Q: A phenylalanine sits on a loop of this target, a bacterial NAD(P)H-binding protein of the PF13460 family, and the binder is a nanobody modelled against it.

The target, possibly one domain of the full protein: MEHLANILANKNTRLLVVGGAGSLYTDESLTTQLFTTPDFPTDYYPIASNAAKGLDVLRKRNDVKWTYVSPAAEFEYDWERKGEYQLAGEVFTVNAEGKSELSYADYAIAMVDEAEKGNHINQRISVLWK

The starting nanobody: EVQLVESGGGLVQPGGSLRLSCAASGRTSSILYLGWFRQAPGKGRELVASIRVASGETYYPDSVEGRFTISRDNAKRMVYLQMNSLRAEDTAVYYCAAVALSPERLISRYWGQGTQVTVSS

How do they meet?

A: That phenylalanine, F92, touches binder L32 and Y33 in CDR1, R52 in CDR2 and I107 in CDR3, numbered sequentially along the chain. CDR3 also reaches a hydrophobic patch formed by target F40, P41, Y44 and A73. Around these lie the target's acidic D27, D39, E74 and E97, and its basic K99. All structures and binding outcomes here are computational estimates, and none has been measured.

Q: What does I107V do?

A: It is predicted to bind more tightly, and this candidate becomes the parent. Valine keeps the isoleucine's packing on target A73 and F92 and its backbone hydrogen bond to E74. The slightly smaller branched side chain may fit more easily. Binder E57 also no longer sits near the like-charged target E28, though the contacts do not settle the cause.

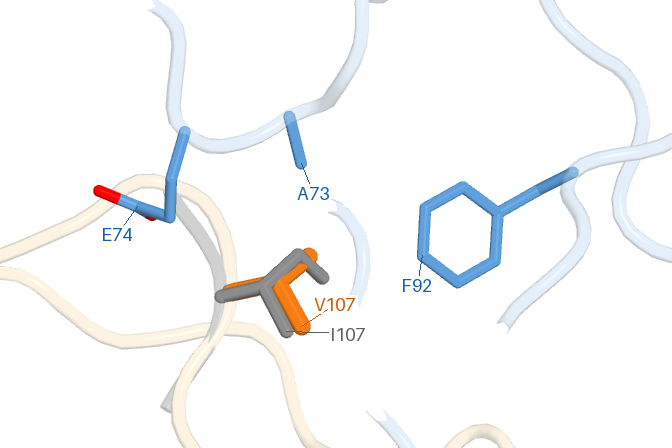
I107V beside target A73, E74 and F92, with the old side chain gray, the new one orange and target residues blue. The close-ups each come from a single predicted structure, whose polar contacts are dashed; the text follows the consensus of the predictions, so the two can differ.

Q: What about R52Q in CDR2?

A: Predicted binding is essentially unchanged, so the parent stays. Arginine hydrogen-bonds to the backbone of target T26 and F92 and rests on D27. Glutamine bonds to the V94 backbone instead, and the pose shifts. Binder Y33 gains contacts with target A96 and E97, while CDR1 loses its hydrogen bonds to D39 and its packing on L34. The gains and losses seem to cancel.

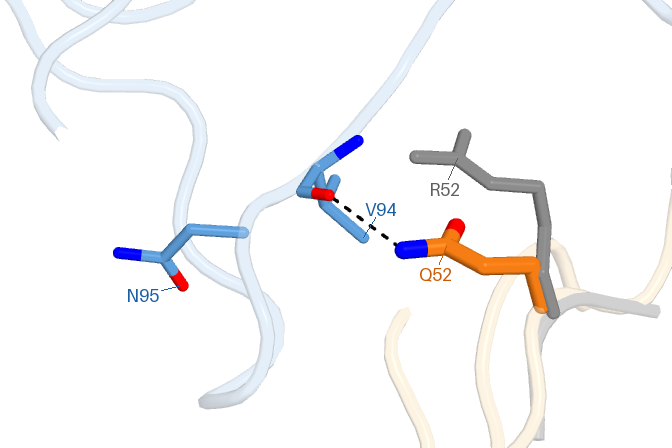
R52Q near target V94 and N95, with the old binder laid onto the new pose.

Q: And L106I in CDR3?

A: It ranks lower than the parent. Leucine lies against target F40, P41, Y44 and A73, and in the parent its backbone bonds to E74. Isoleucine loses P41 and that bond. CDR1 also gives up hydrogen bonds to D39 and packing on L34, despite new contacts elsewhere with target T37 and A96. Branching nearer the backbone probably suits this patch less well.

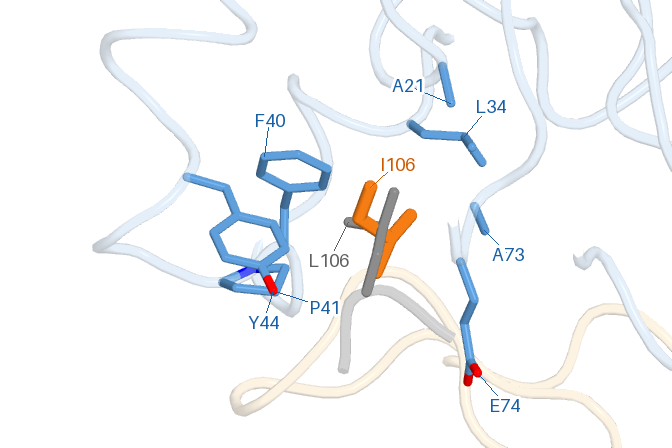
L106I among target A21, L34, F40, P41, Y44, A73 and E74.

Q: How does L106W compare?

A: It is strongly disfavored by the calculation. No reliable pose emerges, so there are no new contacts to inspect. Tryptophan is hydrophobic too, but its rigid double ring is probably too large for the space leucine fills. Together with the isoleucine result, this suggests that shape matters here.

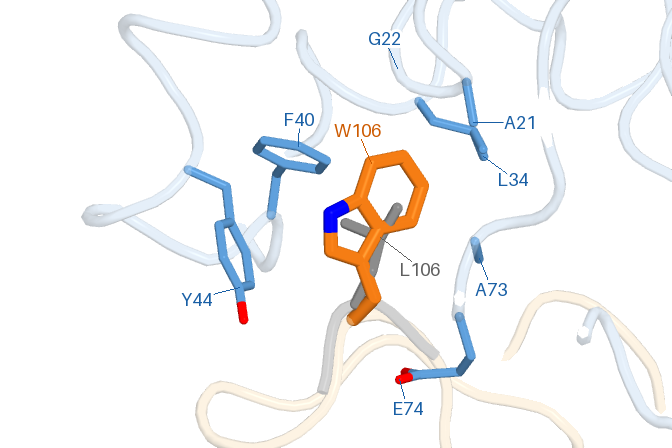
L106W among target A21, G22, L34, F40, Y44, A73 and E74.

Q: What happens with L32F+Y33R in CDR1?

A: The pair is predicted to bind far more weakly, and its placement is uncertain. In the parent, L32 packs against target L34 and F92, while Y33 covers F92 and V94 and bonds to the F92 backbone. Extra bulk or a charge on this nonpolar surface could be responsible, but the two cannot be separated.

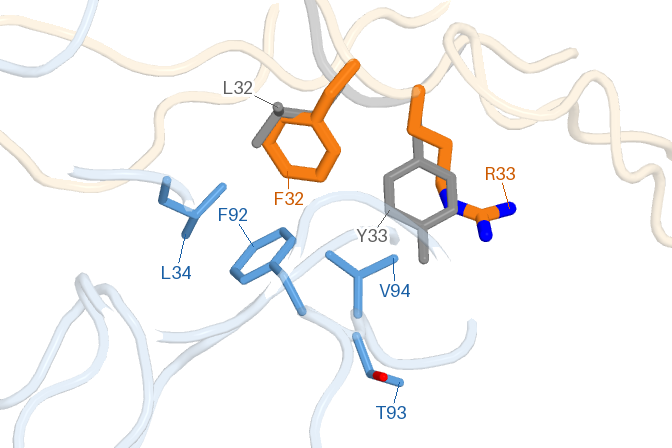
L32F+Y33R laid onto the parent's pose, near target L34, F92, T93 and V94.

Q: And R27I+S30Y?

A: This candidate ranks far lower, without a dependable pose. Binder R27 forms a salt bridge with target D39 and a hydrogen bond to its backbone, and S30 sits against the same aspartate. Isoleucine cannot make those side-chain bonds, and tyrosine may crowd the spot. Either could account for the drop.

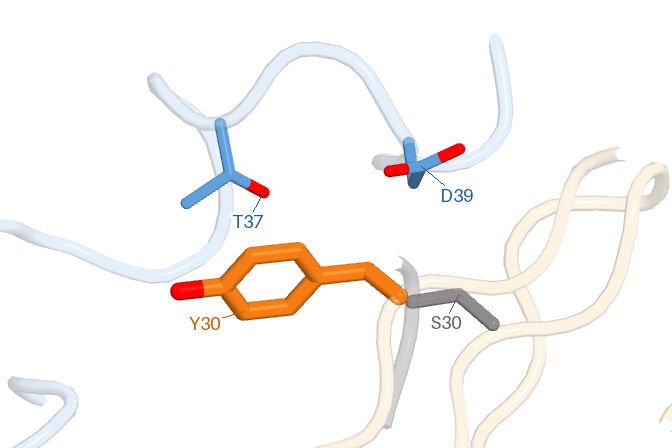
S30Y laid onto the parent's pose, near target T37 and D39.

Q: What comes of S102T+R109E in CDR3?

A: Predicted binding is greatly reduced. Threonine, like serine, only grazes target P41. Binder R109 bonds to the E97 backbone and packs on G98 and K99, placing positive charge near that lysine. Glutamate trades the E97 and G98 contacts for a salt bridge with K99. Elsewhere, binder V99 gains target V94, binder R27 loses its bond to the D39 backbone, and binder E57 again approaches target E28. These mixed shifts do not readily explain so large a loss.

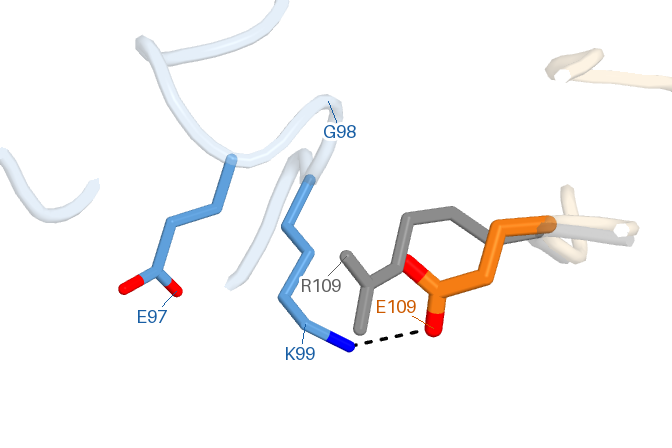
R109E beside target E97, G98 and K99.

Q: How does Y33F+S102W fare?

A: The calculation strongly disfavors it and finds no convincing pose. Phenylalanine keeps the ring that covers target F92 and V94 but lacks tyrosine's hydroxyl. Tryptophan adds great bulk where serine just brushes target P41. Both candidates altering S102 rank far lower, which casts suspicion on that position, though each carries another change.

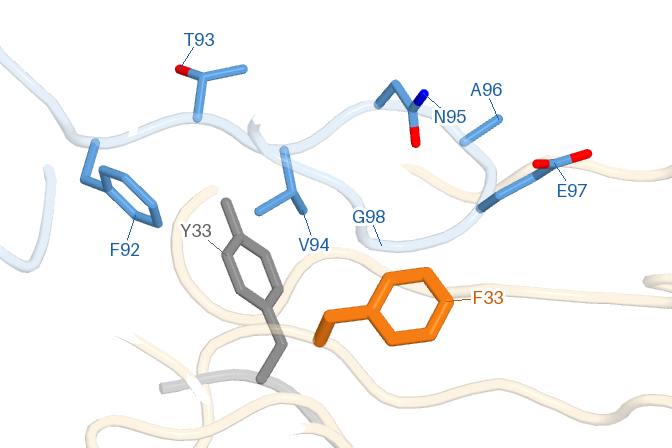
Y33F beside the target stretch from F92 to G98.

Q: What does R52Y give?

A: Much weaker predicted binding, with no settled pose. Arginine's long, flexible side chain reaches the backbone at target T26 and F92. Since glutamine is tolerated, the charge seems dispensable. A stiff ring may simply be unable to find backbone partners as those flexible polar side chains do.

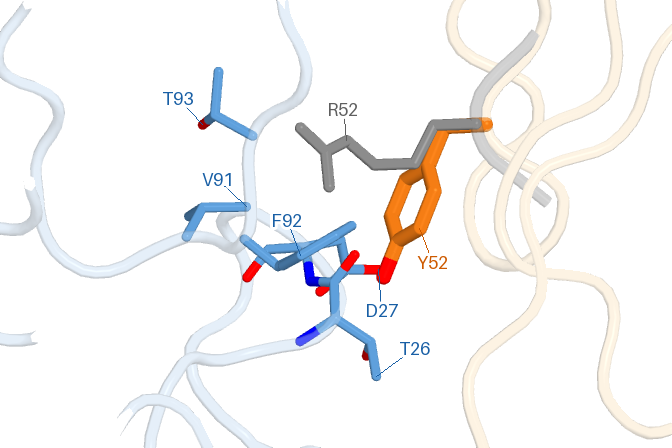
R52Y laid onto the parent's pose, near target T26, D27, V91, F92 and T93.

Q: And V99Q in CDR3?

A: It ranks far below the parent and cannot be placed with confidence. Binder V99 rests on target G98, and a glycine allows close approach. A longer, polar glutamine may not fit there, or may disturb the shape of CDR3.

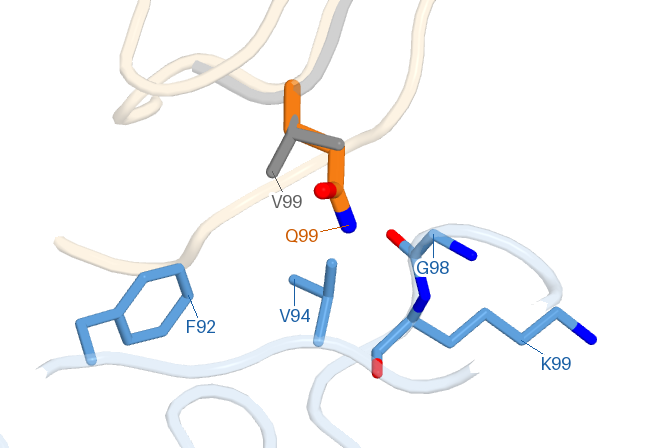
V99Q laid onto the parent's pose, near target F92, V94, G98 and K99.

Q: What about Y33V+R109S?

A: The pair is predicted to bind more weakly. Valine makes no lasting target contact where tyrosine covers F92 and V94. Serine bonds to the target G98 backbone, replacing arginine's contacts from E97 to K99. Binder V99 picks up F92 and V94, but binder A54 leaves T26 and binder E57 nears target E28. Losing the ring is a plausible cost, although it is not isolated.

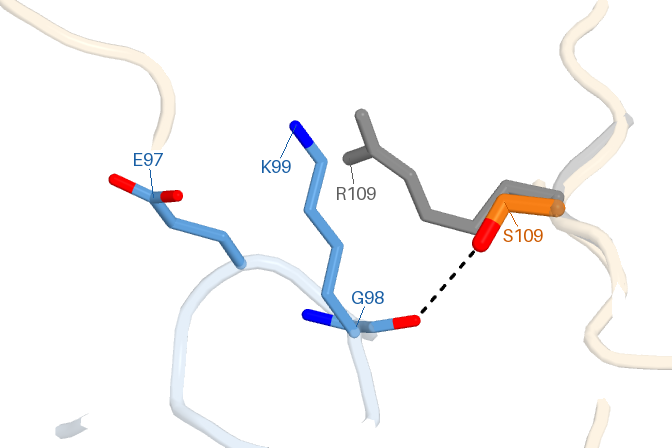
R109S beside target E97, G98 and K99.

Q: How about L32V+V99I?

A: Predicted binding is sharply reduced, and no trustworthy pose remains. A shorter side chain at binder position 32 may fall short of target L34 and F92, while a longer one at 99 may crowd target G98. Both changes are chemically mild, and the loss cannot be assigned to either alone.

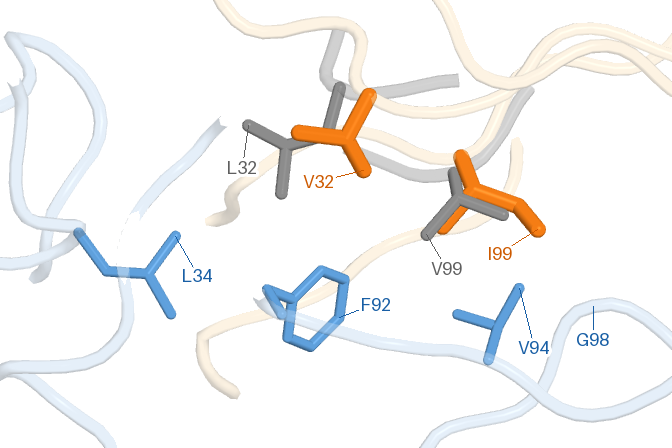
L32V+V99I near target L34, F92, V94 and G98.

Q: And R105S+L106A in CDR3?

A: This candidate is heavily disfavored by the calculation, with its pose unresolved. In the parent, R105 forms salt bridges with target E74 and E101, and L106 fills the patch around F40 and Y44. The pair removes both the charge pairing and much of that hydrophobic surface, which probably leaves CDR3 poorly anchored.

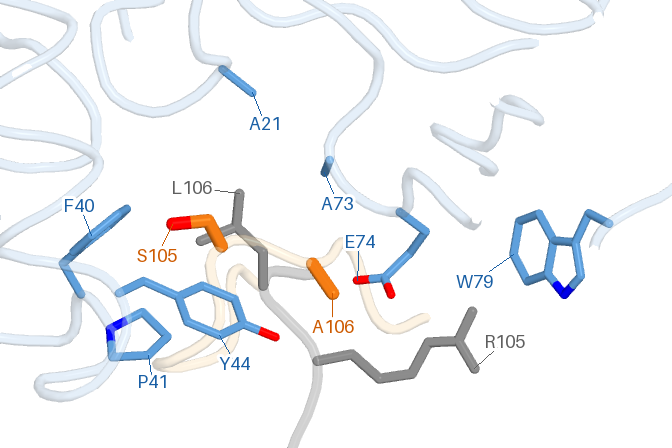
R105S+L106A laid onto the parent's pose, near target A21, F40, P41, Y44, A73, E74 and W79.

Q: What does L101A do?

A: It ranks far lower, and the model offers no firm placement. Binder L101 packs on target D39 and F40, which alanine is probably too short to reach. As a single change, it points directly to the value of this CDR3 side chain.

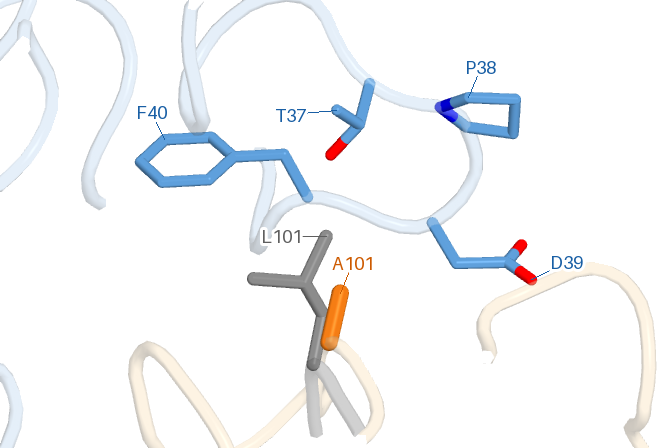
L101A beside target T37, P38, D39 and F40.

Q: What happens with Y33F+R109E?

A: Predicted binding is improved, and this candidate becomes the parent. Phenylalanine keeps the packing on target F92 and V94 without the backbone hydrogen bond. Glutamate gives up E97 and G98 but replaces a like-charge encounter with a salt bridge to target K99. Neither change is tested alone, so the credit is shared. Each also appears in a much lower-ranked candidate alongside an S102 change, which suggests that altering the serine causes those losses.

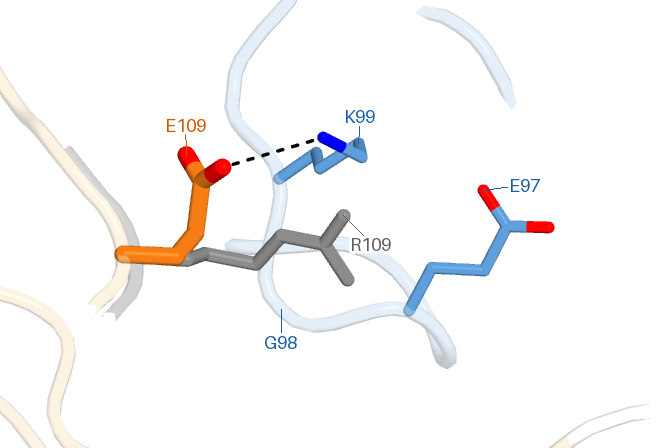
R109E next to target E97, G98 and K99.

Q: Which design is best overall?

A: The one carrying Y33F+I107V+R109E. It is predicted to bind far more tightly than the start, with moderate confidence in the modelled interface.

Its sequence: EVQLVESGGGLVQPGGSLRLSCAASGRTSSILFLGWFRQAPGKGRELVASIRVASGETYYPDSVEGRFTISRDNAKRMVYLQMNSLRAEDTAVYYCAAVALSPERLVSEYWGQGTQVTVSS

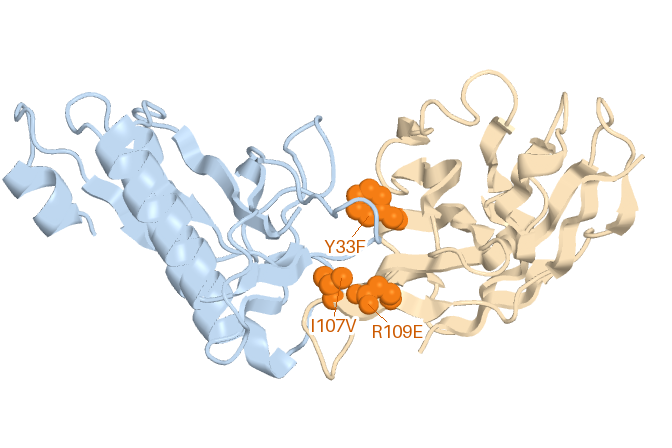
The whole final complex, with the target pale blue, the binder pale orange and side chains differing from the start as orange spheres.

Q: What does this target want from a binder?

A: The predictions favor closely fitted hydrophobic side chains: leucine at binder positions 101 and 106 against the F40 patch, valine at 107 against A73 and F92, and valine at 99 against G98. Evidence from paired changes supports leucine at 32 and an aromatic ring at 33 over target F92.

Around that core, the favored design matches charges, with binder R27 facing target D39, R105 facing E74 and E101, and E109 facing K99, though none is tested singly. Position 52 appears to need a flexible polar side chain. The predictions argue against a ring at 52, bulk or beta-branching at 106, shortening 101 and, less certainly, enlarging 99 or replacing the serine at 102.